Engineer: How does the starting design sit on its target, translation initiation factor IF-2 from the Patescibacteria group?

Target: MGSAEAIEASLAKIDTFGVKIKILYRGLGNVTEGDVTRAESSHAKLIAFTVNISPQAEELAREKQVEVKSYQIIYELLNDLKEEIQILVKPDIKRVDLGRIKVLAIFKTGKKDQIIGGQVTKGLIKPHSFVEVMREGEFIAQGQLTQLQSGRQDVDQVEAGNDCGLQYEGKPLIKVGDALEVYQEEKIYHKVK

Starting minibinder, 63 residues: MNYRVLELDIERNIAYAEDEDGNEYEATIELRGLSTAEAVARTLSIAERLGPSFVTPWRARRR

Folding the sequences together gives this model.
Amino acid sequence: MGSAEAIEASLAKIDTFGVKIKILYRGLGNVTEGDVTRAESSHAKLIAFTVNISPQAEELAREKQVEVKSYQIIYELLNDLKEEIQILVKPDIKRVDLGRIKVLAIFKTGKKDQIIGGQVTKGLIKPHSFVEVMREGEFIAQGQLTQLQSGRQDVDQVEAGNDCGLQYEGKPLIKVGDALEVYQEEKIYHKVK
Amino acid sequence: MNYRVLELDIERNIAYAEDEDGNEYEATIELRGLSTAEAVARTLSIAERLGPSFVTPWRARRR
């Protein structure tokens, strides 16, 4: 079994969380100018495993800005690839429900925001959260809670049963009586094995 | 803080009020279907409950 086949088998075992690895060409022997030209045309990295790079190929790679990496040990190759894949892996987004506000008053309606007074009916409301506006069980709009106040002060939270003021940023569609479902988003980062 | 009601538009759910310092404000609150006395009471209740929850600019009607 050749070393190229061993590298490909090891790559197949890596969980990349949706990042795709595409092997465009594989060759035998030392790296040639032809190999560099092929990598340049494909905008690909060139990996040399247990082979040398000819002086002409090395000079051409520098001139054409083709990245060439040499390895003698498969684990060093795989670790470098895992680190590069890790940079490309995107986190998953998880919704975290915080609470609900009943709209009691609208104090200002701008073009892209509203200033609202309400009562927290469920949970624990925090500033800088996302808001879904609900009317009679129907979704009306989505926006952000950018400022949260109680007692004429900015506060870090308001518990259920208490009144609050808030600045809503979004389409100005909120009406008195609406329910605001307040939530945040949590990023779940994946580690490449 | 004490408030007084300046004007009500019950059909449009709009209330106008003034605080002790002479600052005027406008709010949309639930007024339709209420008598004048009930609408005044609700407006004052909302002003007292929610007035302390806000920073400036709690700005008066401009028109």

Analyst: All structures and outcomes here are computed, and none has been measured. The binder's third strand lies along a target strand, with Thr28 making a backbone hydrogen bond to the target's Ile106. The binder's Ala27, Leu50, Phe54 and Trp58 gather around the target's Phe107. On the polar side, the binder's Arg49 forms a salt bridge with the target's Asp163, and its Tyr3 hydrogen-bonds to the target's Arg152.

Engineer: The first candidate is Ile46→Ala, in the binder's helix. The isoleucine only grazes the target's Leu104 and Ala105. What happens?

Analyst: The mutation is predicted to destabilize the complex severely, and no reliable binding pose emerges. Such light contacts hardly explain that, though the isoleucine may help hold the helix against the rest of the binder.

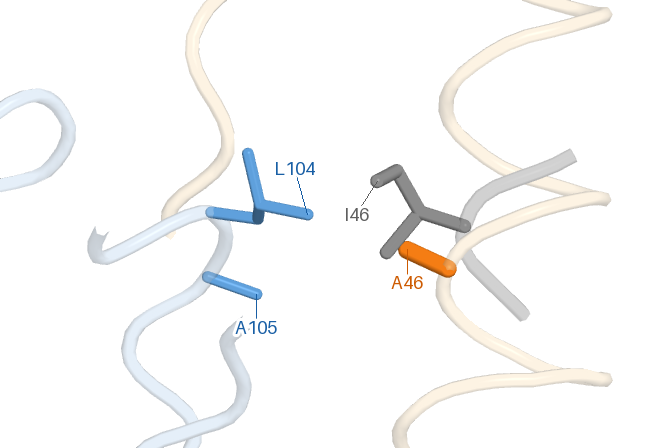
Ile46→Ala is shown near the target's Leu104 and Ala105, with the old side chain gray, the new one orange and target residues blue. Here and below, any dashes link polar atoms that lie close in one sampled model; the text goes by what most predictions agree on, which may be fewer bonds.

Engineer: What about Pro52→Asp? This loop proline rests against the target's Arg152.

Analyst: Predicted stability is about the same. The aspartate forms a salt bridge with Arg152 and backbone hydrogen bonds with the target's Gly151 and Arg152. Those gains may be offset by the cost of taking a charge out of water and losing proline's rigidity. The starting design remains the parent, the one each new mutation is made on.

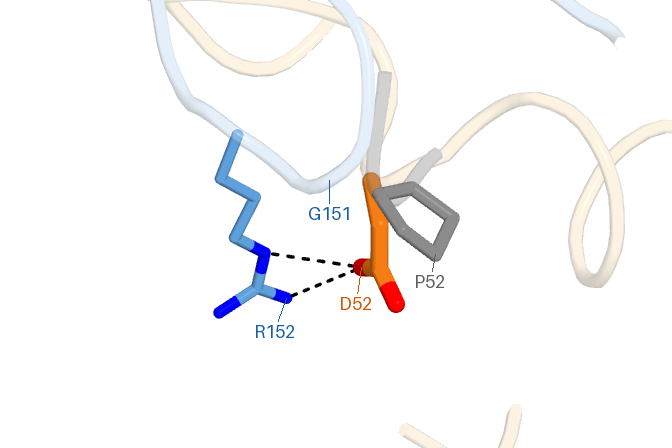
Pro52→Asp is shown with the target's Gly151 and Arg152.

Engineer: Back in the helix, Ala47 has no lasting contact with the target. How does Ala47→Phe fare?

Analyst: It is computed to be strongly favorable, and this candidate becomes the parent. The new ring lies against the target's Phe107, and the pose shifts. The binder's Pro52 now reaches Phe107, Ser53 hydrogen-bonds to the target's Gln149, and Val55 meets the target's Ile115. Meanwhile, the binder's Ile29 leaves Ala105 and Trp58 leaves Phe107. The likely benefit is better burial of the target's aromatic ring, together with a reseated loop.

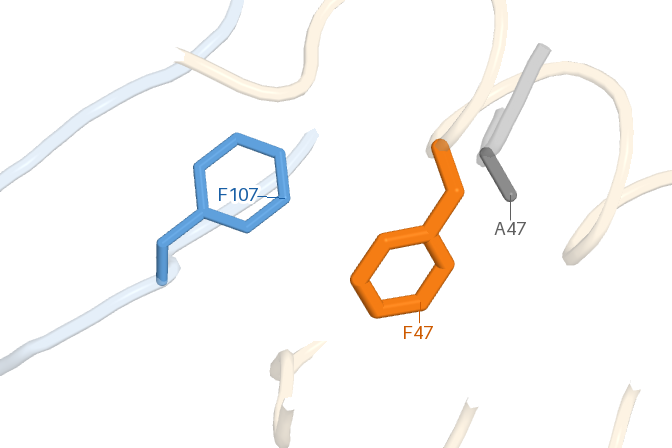
Ala47→Phe is shown with the target's Phe107.

Engineer: So the binder's Trp58, in the loop after the helix, now has no consistent partner on the target. What does Trp58→Ile do?

Analyst: It is predicted to stabilize the complex, so Ile58 joins Phe47 in the parent. The isoleucine makes no lasting target contact either, which leaves the gain unexplained at the interface. A smaller side chain might suit the loop's own conformation.

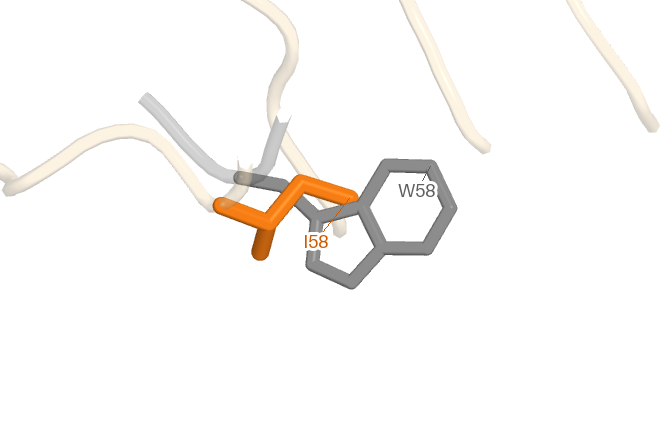
Trp58→Ile is shown with no target residue close enough to be drawn.

Engineer: Next is Arg49→His, at the helix position that forms the salt bridge with the target's Asp163.

Analyst: That is computed to be highly unfavorable. Histidine touches Asp163 without a salt bridge, and hydrogen-bonds to the target's Ser150 and the Gly151 backbone, while its own backbone pairs with Arg152. The binder's Ile29 and Glu30 gain contacts, but Tyr3 loses its bond to Arg152, and Leu50 pulls away from the target's Leu104 and Gly117. The new contacts apparently fail to replace the old arrangement.

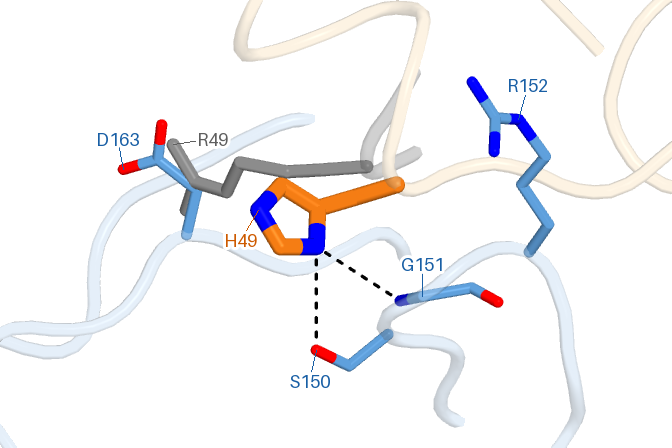
Arg49→His is shown with the target's Ser150, Gly151, Arg152 and Asp163, the old binder overlaid on the new pose.

Engineer: And Arg49→Met, which puts a long, uncharged side chain in place of Asp163's partner?

Analyst: The prediction is again a large destabilization. Methionine lies against the target's Gly117, Asp163 and Cys164, and the pose moves, with the same losses at the binder's Tyr3 and Leu50. It may cover the carboxylate while offering it no good polar partner.

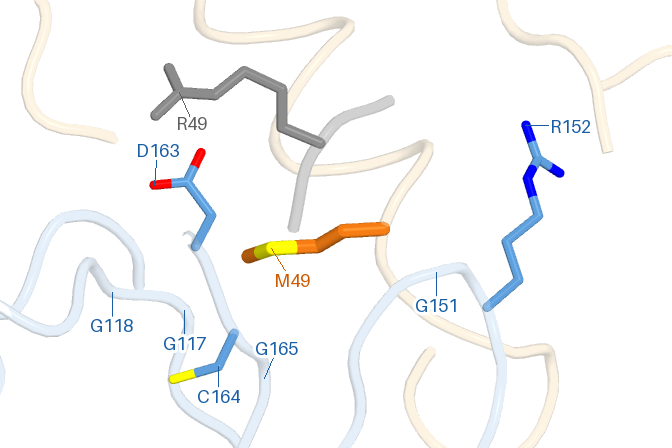
Arg49→Met is shown with target residues including Gly117, Arg152, Asp163 and Cys164.

Engineer: Its helix neighbor Leu50 nestles among the target's Leu104, Phe107, Gly117 and Asp163. What comes of Leu50→Tyr?

Analyst: The mutation is predicted to destabilize the complex greatly. Tyrosine keeps those neighbors, reaches the target's Gly118 and hydrogen-bonds to Asp163. More contact need not mean a better fit: the rigid ring and its hydroxyl are probably hard to accommodate so close to the target's backbone.

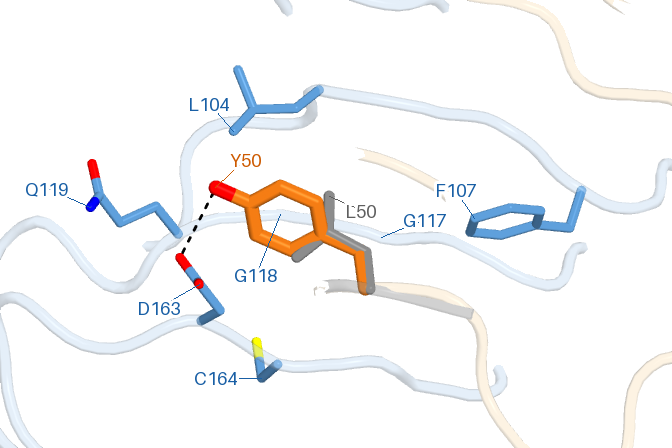
Leu50→Tyr is shown with target residues including Leu104, Phe107, Gly117, Gly118 and Asp163.

Engineer: How about Arg49→Ile, replacing the salt bridge to Asp163 with a branched hydrocarbon?

Analyst: It comes out as strongly unfavorable in the computation. Isoleucine sits against the target's Asp163 and Cys164, and its backbone bonds to Arg152. The pose shifts, and the binder's Tyr3 and Leu50 lose the same contacts as with methionine. A nonpolar side chain seems a poor match for this acidic spot.

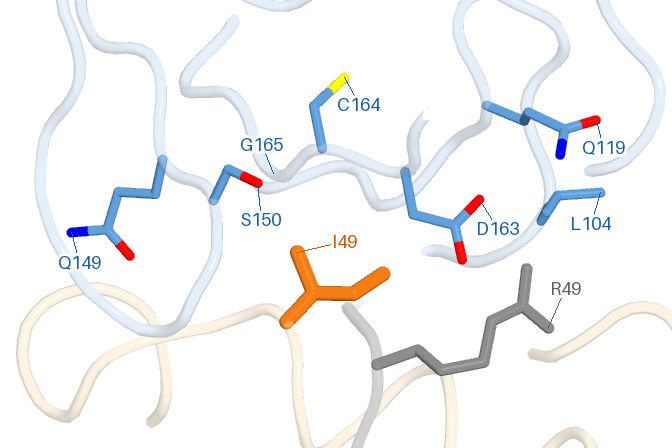
Arg49→Ile is shown with target residues including Ser150, Asp163 and Cys164.

Engineer: Phe47→Gly removes the helix ring that lies against the target's Phe107. What is the result?

Analyst: A sharp loss of predicted stability. Glycine only brushes the target's Arg152, and contacts gained by the binder's Ile29 and Pro52 do not compensate. This supports the value of the aromatic contact, although glycine may also weaken the helix.

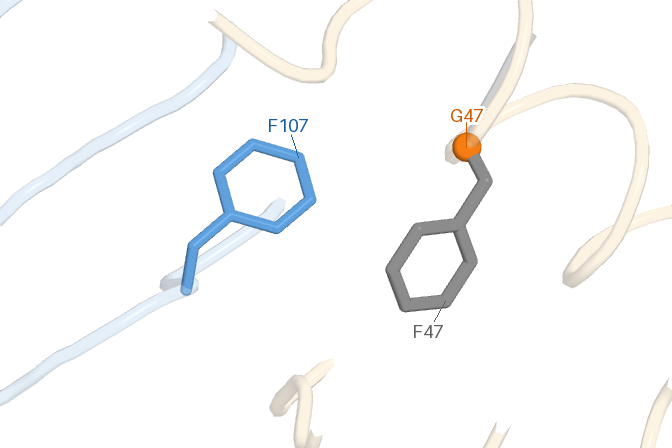
Phe47→Gly is shown with the target's Phe107.

Engineer: Then Leu50→His, where leucine touches the target's Leu104, Phe107, Gly117 and Asp163?

Analyst: It is computed to be unfavorable, though less so than tyrosine. Histidine retains those contacts and adds hydrogen bonds to Asp163 and the target's Gly118 backbone. These probably do not repay the burial of a polar ring in a snug, partly hydrophobic site.

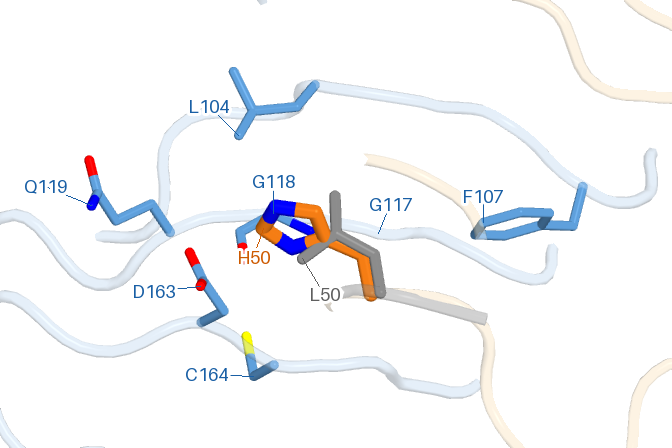
Leu50→His is shown with target residues including Leu104, Phe107, Gly118 and Asp163.

Engineer: The binder's Glu30, in a loop, just skims the target's Leu104 and Val176. What does Glu30→Asp change?

Analyst: It is computed to be essentially neutral, so the parent keeps glutamate. Aspartate retains only a faint contact with Val176. Shortening a side chain at the rim presumably costs little.

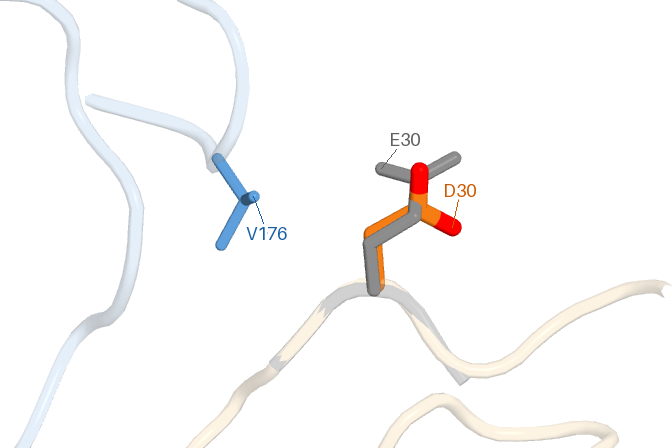
Glu30→Asp is shown with the target's Val176.

Engineer: What about Leu50→Ala, a much smaller side chain facing Leu104, Phe107, Gly117 and Asp163?

Analyst: Predicted stability hardly moves, and leucine stays. Alanine touches only the target's Gly117. The binder's Ile46 trades Phe107 for Leu104, Pro52 gains the target's Gly165, and Gly51 loses its backbone bond to Arg152. Neighbors seem able to adjust around a small residue here more readily than around either ring.

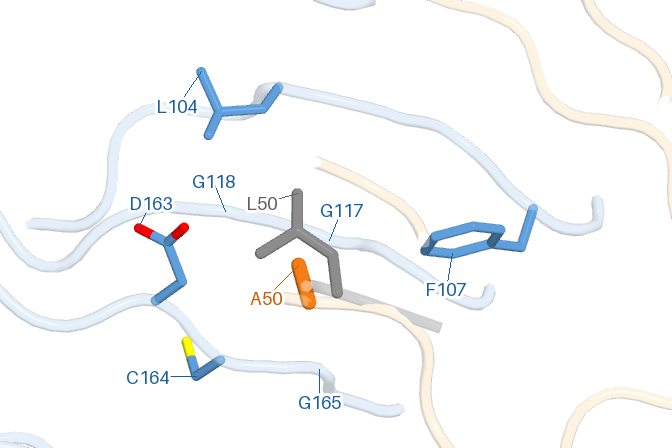
Leu50→Ala is shown with target residues including Leu104, Phe107, Gly117 and Asp163.

Engineer: Glu30→Lys reverses the charge of the residue that grazes the target's Leu104 and Val176. Does that register?

Analyst: It is predicted neither to stabilize nor to destabilize the complex appreciably. Lysine makes only glancing contact with Val176, which suggests that the charge here faces mostly water.

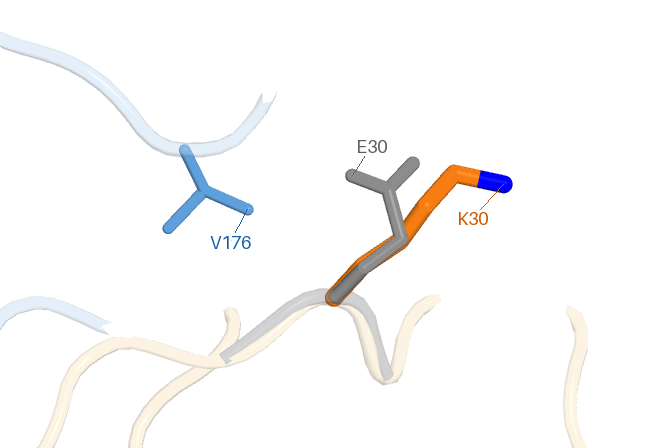
Glu30→Lys is shown with the target's Val176.

Engineer: And Arg49→Gln, with a neutral amide where arginine pairs with the target's Asp163?

Analyst: That computes as about level with the parent, which keeps arginine. Glutamine touches Asp163 and Cys164 and hydrogen-bonds to the target's Ser150 and Gly151 backbone, while its own backbone pairs with Arg152. The binder's Ser45 picks up a hydrogen bond to Asp163, though Thr28 and Leu50 lose some packing.

So the salt bridge is replaceable, perhaps because Asp163 still has a polar partner and Tyr3 keeps its bond. Histidine makes similar bonds of its own yet fares far worse, so that explanation is tentative.

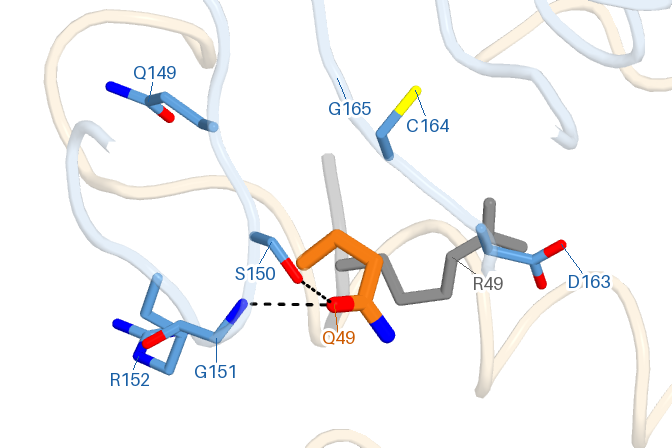
Arg49→Gln is shown with target residues including Ser150, Gly151, Arg152 and Asp163, the old binder overlaid on the new pose.

Engineer: How does Arg49→Tyr fare in place of that same salt bridge to Asp163?

Analyst: It is predicted to destabilize the complex markedly. Tyrosine scarcely reaches Asp163, and the only gain elsewhere is the binder's Ile46 meeting Ala105. The ring seems unable to supply the polar contacts that flexible arginine or glutamine can.

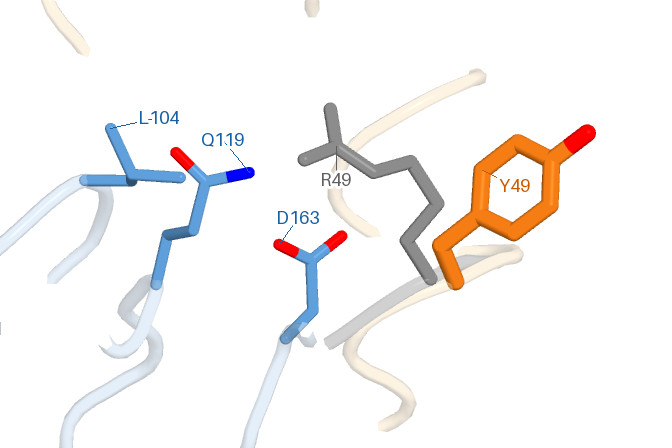
Arg49→Tyr is shown with the target's Leu104, Gln119 and Asp163.

Engineer: What of Glu30→His, at the loop position lightly touching the target's Leu104 and Val176?

Analyst: The computed effect is negligible. Histidine brushes the same residues, consistent with a peripheral position that accepts varied chemistry.

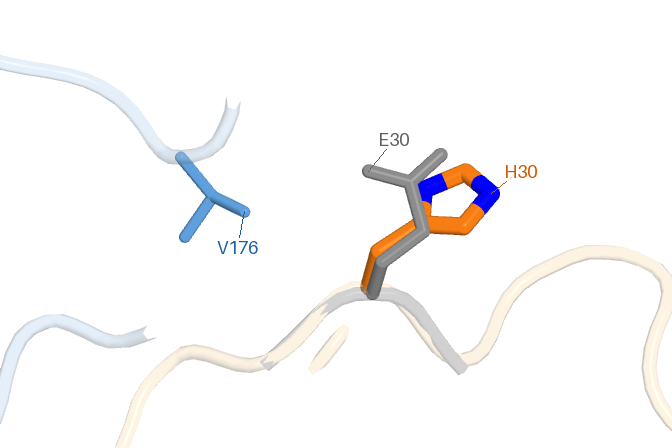
Glu30→His is shown with the target's Val176.

Engineer: Just past the helix, the binder's Gly51 makes a backbone hydrogen bond to the target's Arg152. What happens with Gly51→Met?

Analyst: The mutation is computed to be favorable and is carried forward. Methionine gives up that bond and settles against the target's Phe107, while the binder's Pro52 gains contact with Gln149 and Gly165. A flexible hydrophobic side chain probably covers part of the ring that glycine leaves open.

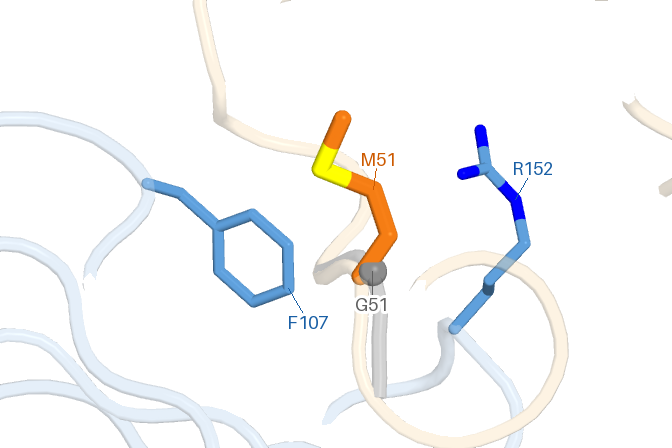
Gly51→Met is shown with the target's Phe107 and Arg152.

Engineer: Which design comes out best overall?

Analyst: The one carrying Ala47→Phe/Gly51→Met/Trp58→Ile. It is predicted to form a far more stable complex than the starting design, with a confidently modelled interface.

Final design: MNYRVLELDIERNIAYAEDEDGNEYEATIELRGLSTAEAVARTLSIFERLMPSFVTPIRARRR

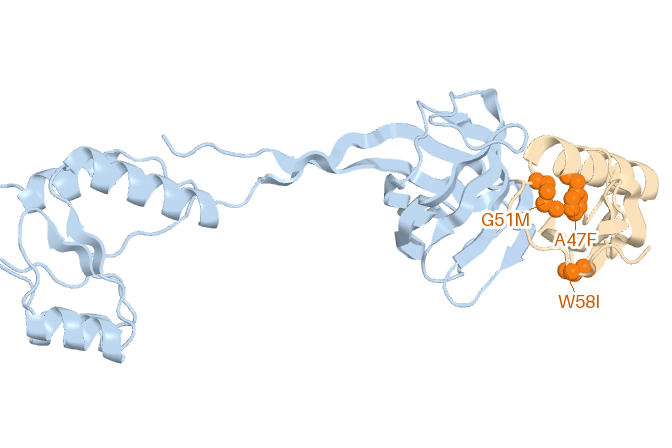
The whole final complex is shown with the target pale blue, the binder pale orange and the side chains that differ from the start as orange spheres.

Engineer: What does this target want from a binder, then?

Analyst: The predictions favor a hydrophobic enclosure around the target's Phe107, built from the binder's Ala27, Ile46, Phe47, Leu50, Met51, Pro52 and Val55. An aromatic ring suits position 47, and a flexible nonpolar side chain suits 51. Around that center, the binder's Thr28 pairs with the Ile106 backbone, Tyr3 bonds to Arg152, Ser53 bonds to Gln149, and Phe54 lies across Ile115 and neighboring strand residues.

Opposite the target's Asp163, position 49 does best with a flexible polar side chain, arginine or glutamine. Position 50 accepts leucine or alanine, position 30 tolerates either charge, and isoleucine is preferred to tryptophan at 58 despite making no lasting contact. The predictions argue against trimming Ile46 to alanine or Phe47 to glycine, against rings or nonpolar residues at 49, and against polar rings at 50, even when they add hydrogen bonds.